# Redesigning a minibinder against cyclopropane-fatty-acyl-phospholipid synthase

The target is cyclopropane-fatty-acyl-phospholipid synthase from Streptomyces laurentii.

Target sequence: MARIEDGKAYGYGKLHAAFRMMEALAVGKGELAEPSPRKATINQPRREVVALLRDTSEYILLAREKGGDRAKAAAQLYAEIAELIAPEPMYAKNPTADEKAAFEQGYEDQMARYRDRWGGLASV

Starting binder, the first baseline: MSEEEAEEILAEMFEQLEKLEKIVDKLEKIVEDDPEKFASPEDERELLKIMYKIKKLIKKYAKKR

Predicted complex (target, then binder):
Amino acid sequence: MARIEDGKAYGYGKLHAAFRMMEALAVGKGELAEPSPRKATINQPRREVVALLRDTSEYILLAREKGGDRAKAAAQLYAEIAELIAPEPMYAKNPTADEKAAFEQGYEDQMARYRDRWGGLASV
Amino acid sequence: MSEEEAEEILAEMFEQLEKLEKIVDKLEKIVEDDPEKFASPEDERELLKIMYKIKKLIKKYAKKR
Repeated sequence: MARIEDGKAYGYGKLHAAFRMMEALAVGKGELAEPSPRKATINQPRREVVALLRDTSEYILLAREKGGDRAKAAAQLYAEIAELIAPEPMYAKNPTADEKAAFEQGYEDQMARYRDRWGGLASV
Repeated sequence: MSEEEAEEILAEMFEQLEKLEKIVDKLEKIVEDDPEKFASPEDERELLKIMYKIKKLIKKYAKKR
């Protein structure tokens, strides 16, 4: 059995955490909105990623306006998002229970890293 | 990088995002209408080209920011 970290769904979870972290950097210590409704859009993963990528690009504008450490973190995160996007833009659309678990693990693992690295800049 | 360069990169980014949204919407409608249909190889190649360009723009923006 491949390790959970080796699966495509795990990588999608990490990508989703990165999108969430960009929103957090744009908002800062303010009120962060409810997490994206991943369950509602899982059947249209291409549309979900495109929508989140647009949101993230708008958030980079907001973080840039703040300047300082938030702007630097947002730029670094933006580059990381580019690396997390798969070479092929096809994402799973009918995930198995194992794929859902891998997605959630990737999300939590990556969010823990972001909390460790940038938790002082945003409410995550 | 200058503020003008950053603005130019982001302006092109939003242009590419609009193209990406259009092609993804096209591809997703094909599958919604008939799950046995497949996107043309030309459309899939266009999607990959736009994604590659977006990734390059992001990396250019992030460099030394």

All structures and outcomes here are computed predictions, not laboratory measurements.

## Mutant 1: D25Y and Y61E

Binder D25 forms a salt bridge with target R47, while binder Y61 rests against target I60, R64 and Y78. The mutant's predicted grip is far looser, and the baseline stands. It cannot be placed reliably on the target. Replacing a packed ring with a charge is a plausible cause, though D25Y may contribute.

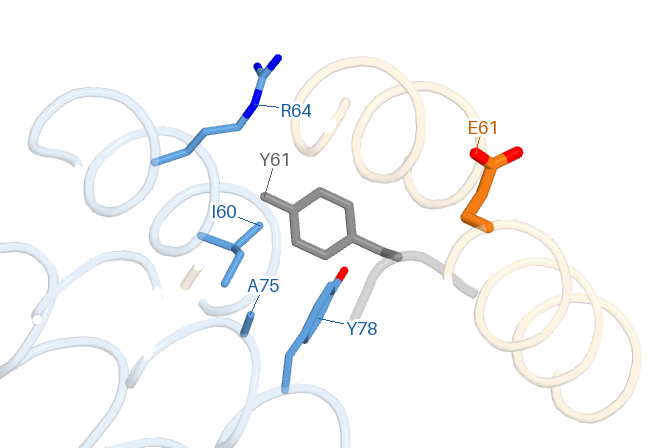
Y61E overlaid on the baseline pose, with the old side chain gray, the new one orange and target I60, R64, A75 and Y78 blue. Only one of the repeated predictions is pictured each time, with dashes for its possible hydrogen bonds; only those that persist from model to model count as bonds in the text.

## Mutant 2: E21G and Y61F

Binder E21 touches target V50 and pairs with R54; binder Y61 meets target I60, R64 and Y78. Together the changes seem to do nothing to predicted binding, and neither is kept. G21 only grazes V50, while F61 retains I60 and Y78. Both the E21 salt bridge and the tyrosine hydroxyl appear dispensable.

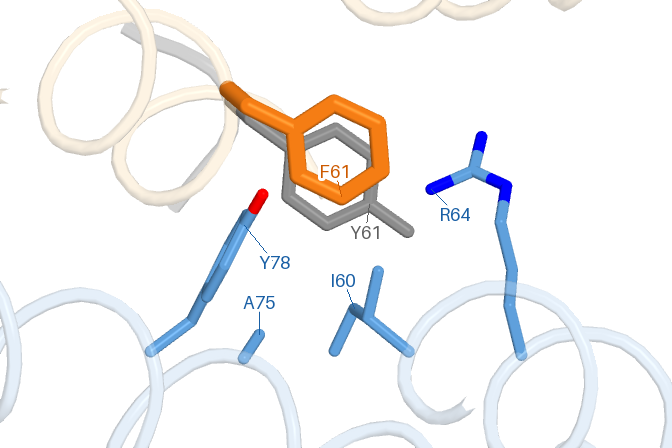
Y61F beside target I60, R64, A75 and Y78.

## Mutant 3: E21S and V24Q

Binder E21 contacts target V50 and R54, and binder V24 nestles among target R46, R47 and V50. Modelled engagement falls far below the baseline. S21 hydrogen-bonds to R54 and Q24 keeps valine's neighbors, but binder D25 loses R47 and binder E28 loses R46. Since position 21 tolerates glycine, the longer, polar Q24 is the likelier cause.

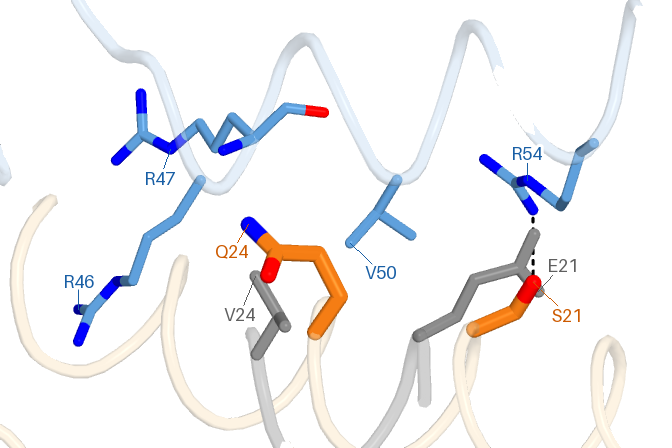
V24Q and E21S with target R46, R47, V50 and R54.

## Mutant 4: E44I and K55L

On the binder's second helix, E44 pairs with target R46, and K55 touches target A82 and hydrogen-bonds to the backbone of target I85. The changes are predicted to strongly disfavor complex formation. No dependable arrangement emerges. Neither new side chain can supply those polar bonds, so either loss could matter.

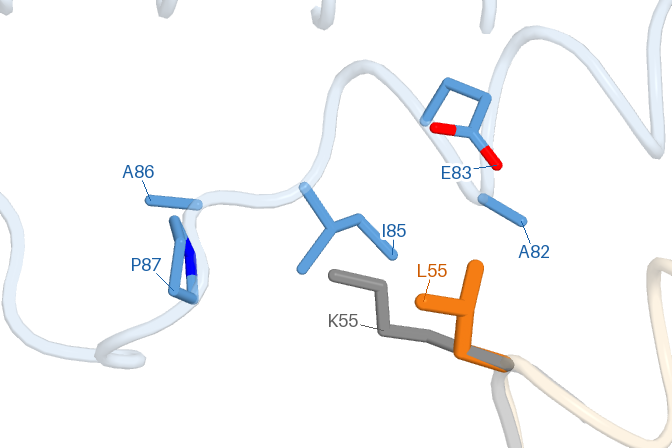
K55L overlaid on the baseline pose near target A82, E83 and I85.

## Mutant 5: L10Y and Y61V

Binder L10 lies against target L61, and binder Y61 against target I60, R64 and Y78. The pair makes for a worse predicted binder. The pose shifts: Y10 hydrogen-bonds to R64, V61 hardly reaches it, and binder E3 loses its salt bridge there. Valine may be too short to replace the ring, or Y10 may displace the binder.

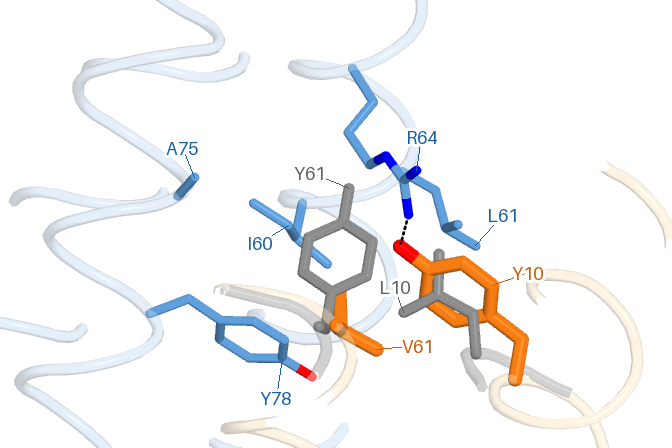
Y61V and L10Y with target I60, L61, R64 and Y78.

## Mutant 6: V24P and E32K

Binder V24 sits among target R46, R47 and V50, and binder E32 pairs with R47. With these changes, expected affinity is severely compromised. P24 only brushes V50, and K32 finds no lasting partner. Proline probably distorts the first helix, while lysine brings positive charge toward an arginine patch.

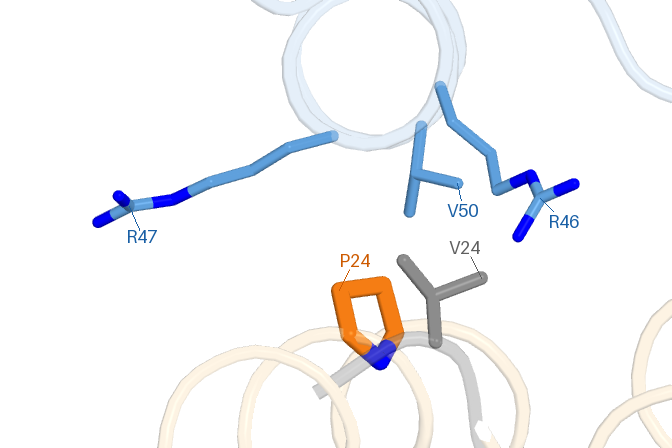
V24P with target R46, R47 and V50.

## Mutant 7: E28D and E32V

Binder E28 lies along target R46 and R47, pairing with the former; binder E32 pairs with the latter. The predicted grip is no tighter or looser, so the baseline stays. D28 bridges both arginines, perhaps compensating for V32, which merely skims target K93.

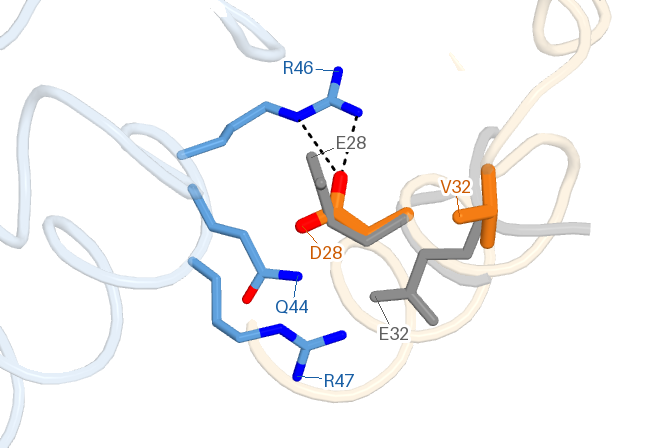
E28D and E32V with target Q44, R46 and R47.

## Mutant 8: E28F and K55L

Binder E28 contacts target R46 and R47, while binder K55 meets target A82 and the I85 backbone. The changes seem to hurt predicted binding badly. The mutant's placement is uncertain, as in mutant 4. Their shared K55L is therefore suspect, although both also remove an acid that pairs with R46.

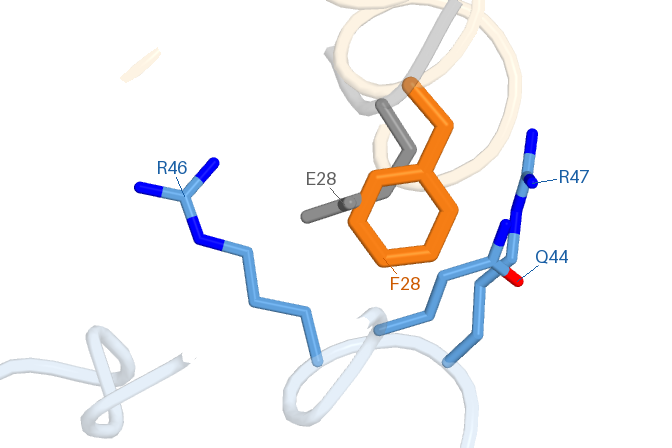
E28F overlaid on the baseline pose near target Q44, R46 and R47.

## Mutant 9: I58P and Y61H

Binder I58 presses against target Y78 and A82, and binder Y61 against target I60, R64 and Y78. Computed engagement is greatly reduced, with no trustworthy pose to inspect. Proline likely disrupts the second helix, and histidine offers a smaller, more polar ring.

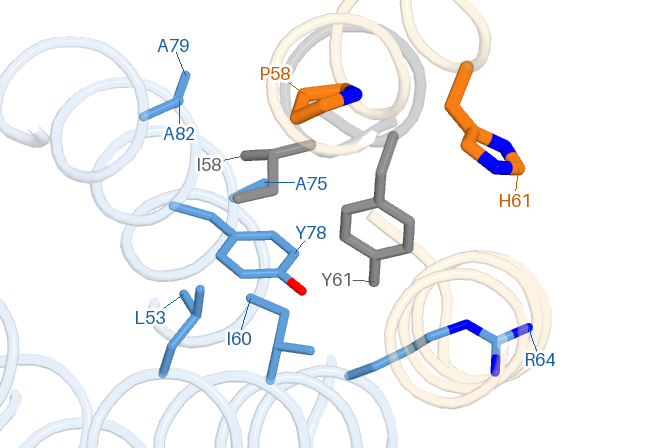
I58P and Y61H overlaid on the baseline pose near target I60, R64, Y78 and A82.

## Mutant 10: L20F and E21F

Binder L20 and E21 both touch target V50, and E21 also pairs with target R54. In the prediction, the changes heavily disfavor the complex. The new contacts cannot be assigned, but two adjacent rings may crowd the surface around V50.

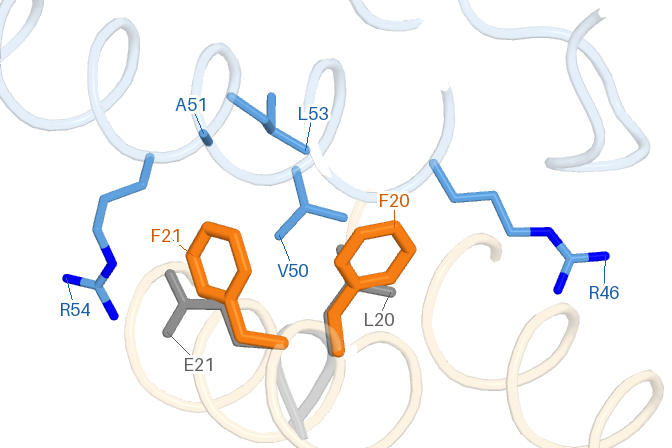
E21F and L20F overlaid on the baseline pose near target V50, L53 and R54.

## Mutant 11: L27I and A62G

Binder L27 grazes target R46, and binder A62 fits against target A79. The result is a worse predicted binder. I27 remains peripheral, while G62 scarcely reaches target A75 and A79. Losing alanine's methyl group may cost both packing and helix stability.

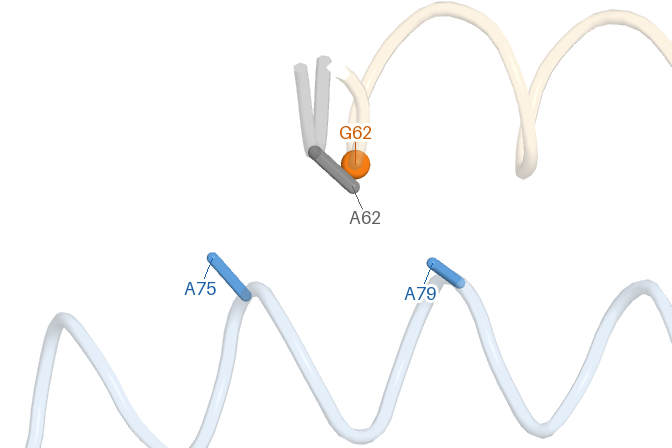
A62G with target A75 and A79.

## Mutant 12: E21R and E32S

Binder E21 and E32 form salt bridges with target R54 and R47, respectively. Expected affinity is compromised. Both bridges vanish, as do those from binder E3 to target R64 and binder E28 to target R46. Each acid is dispensable in an earlier mutant, so repulsion between binder R21 and target R54, or the cumulative loss, may be responsible.

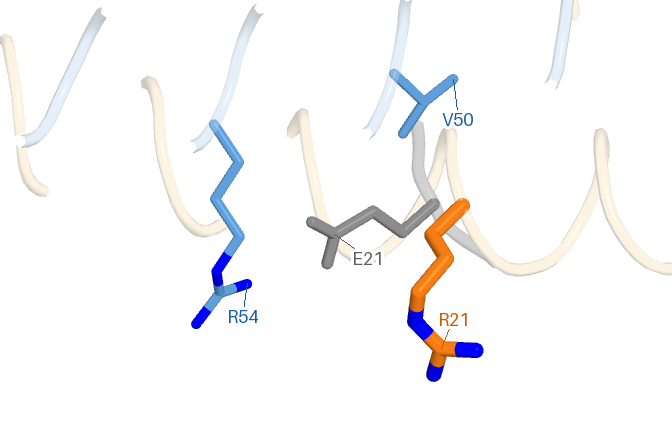
E21R with target V50 and R54.

## Mutant 13: L20V and D25S

Binder L20 touches target V50, and binder D25 pairs with target R47. The modelled grip is about the same, and the starting design remains the baseline. Both smaller residues nearly lose their partners, but binder E28 gains a salt bridge to R47, suggesting that neighboring acids can cover for one another.

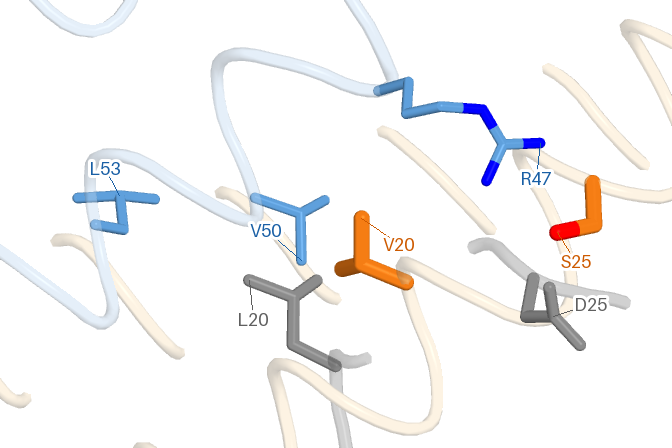
L20V and D25S with target R47, V50 and L53.

## Mutant 14: L17I and Y52E

Binder L17 rests on target L53, whereas binder Y52 has no persistent target contact. The changes seem to help predicted binding, and both enter the baseline. I17 lies against target R54, and E52 brushes target P87. Binder I54 and K55 gain packing with target L53 and I85, respectively. The helices may seat better, and added negative charge may suit this arginine-rich site, but neither change can be credited alone.

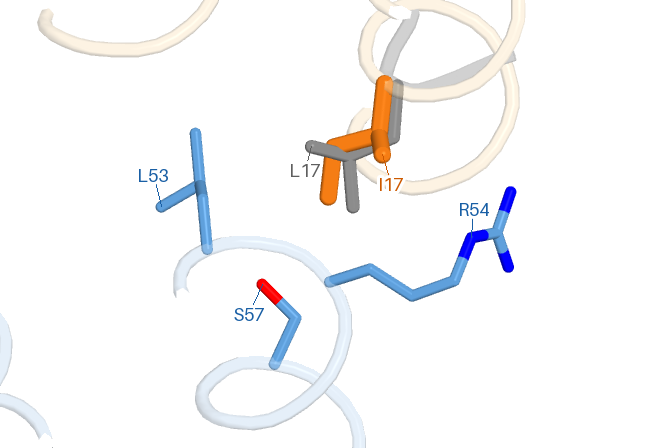
L17I with target L53, R54 and S57.

## Mutant 15: L20K and I58V

Binder L20 covers target V50, and binder I58 meets target Y78 and A82. Predicted engagement drops far below the new baseline, and the binder's position is unresolved. A lysine in a nonpolar contact is probably costly, and trimming position 58 may add to the loss.

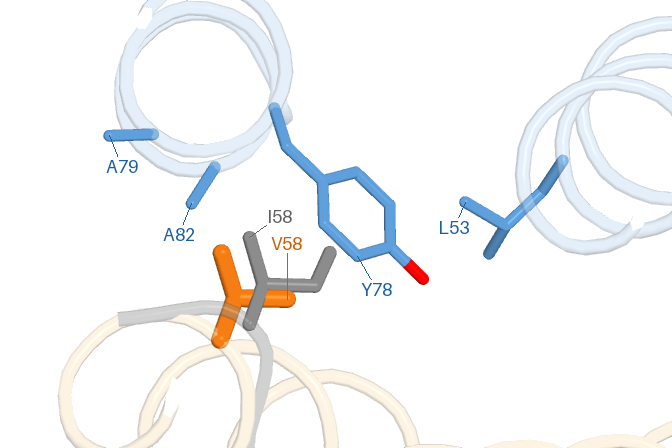
I58V overlaid on the baseline pose near target L53, Y78, A79 and A82.

## Mutant 16: V24F and K55P

Binder V24 contacts target R46, R47 and V50; binder K55 touches target I85 and bonds to its backbone. The changes are predicted to disfavor complex formation. F24 keeps the same neighbors, and P55 meets target A82 and I85 without the hydrogen bond. That loss, helix strain or extra bulk at 24 could each contribute.

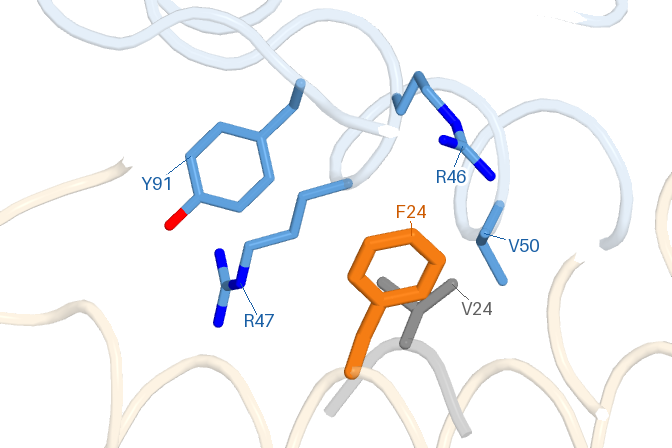
V24F with target R46, R47, V50 and Y91.

## Mutant 17: I17V and V24L

Binder I17 leans on target R54, and binder V24 on target R46, R47 and V50. These changes make for a far worse predicted binder. Both new residues keep those partners, while R47 trades a salt bridge with binder E32 for one with binder E28. The contacts do not explain so large a loss.

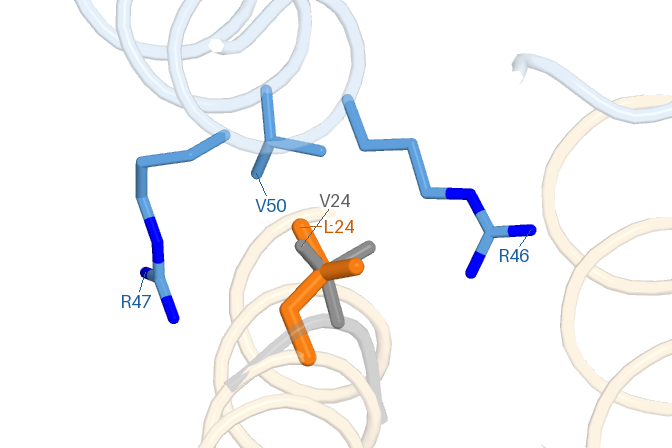
V24L with target R46, R47 and V50.

## Mutant 18: M13I and K59R

Binder M13 lightly touches target S57 and Y78; binder K59 rests on target A82 and pairs with target E83. Predicted affinity improves, and both changes join the baseline. I13 now sits against Y78, while R59 keeps the salt bridge but gives up A82. Fuller packing at Y78 is a plausible reason, though the two effects are not separated.

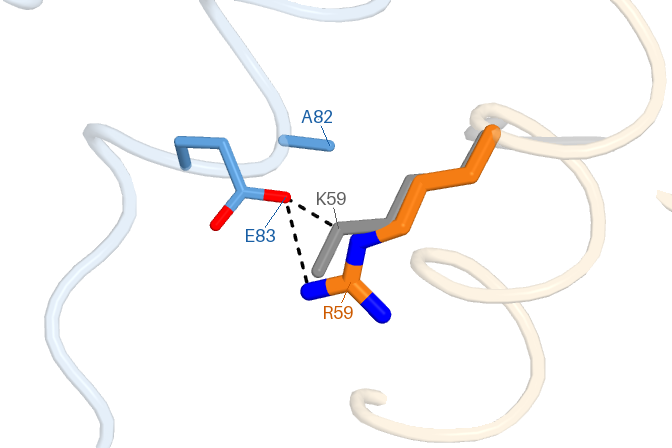
K59R with target A82 and E83.

## Mutant 19: I58M and R59K

Binder I58 contacts target Y78 and A82, and binder R59 pairs with target E83. The predicted grip is essentially unchanged, so neither change is kept. M58 additionally reaches target L53 and I81, and K59 regains A82 while holding E83. Extra contacts do not guarantee a gain; the changes may be neutral or may offset each other.

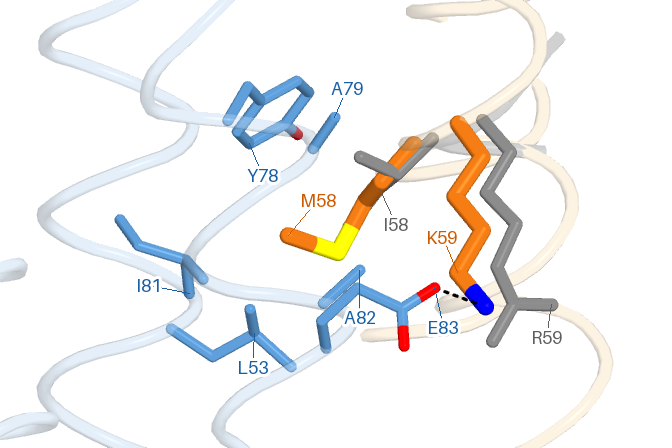
I58M and R59K with target L53, Y78, I81, A82 and E83.

## The resulting design

The best design is mutant 18, which carries M13I, L17I, Y52E and K59R and is predicted to bind far better than the start.

Final sequence: MSEEEAEEILAEIFEQIEKLEKIVDKLEKIVEDDPEKFASPEDERELLKIMEKIKKLIRKYAKKR

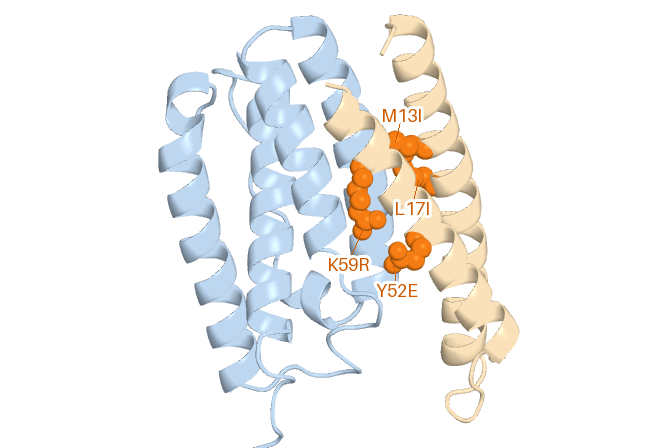
The whole final complex, with the target pale blue, the binder pale orange and the side chains that differ from the start as orange spheres.

## What this target wants from a binder

The predictions favor two intact helices with nonpolar contacts flanked by complementary charges. Because the changes come in pairs, preferences at single positions remain inferences.

On the binder's first helix, they favor isoleucine at 13 against target Y78 and at 17 against target L53 and R54, with binder F14 covering target S57, E58 and L61. Near target V50, binder position 20 suits leucine or valine. Position 24 appears to need valine, since every mutant replacing it fares worse. Acids should face target R46 and R47, although those at binder 25 and 32 seem individually replaceable.

On the second helix, they favor lysine at 55 for the target I85 backbone, isoleucine or methionine at 58 for target Y78 and A82, and a positive charge at 59 for target E83. Position 61 suits tyrosine or phenylalanine against target I60 and Y78, and position 62 alanine against target A79. Glutamate at 52 accompanies a gain despite little contact.

In the binder, the predictions argue against helical prolines, glycine at 62, paired aromatic rings at 20 and 21, positive charge at either of those positions, and small or strongly polar replacements for the ring at 61.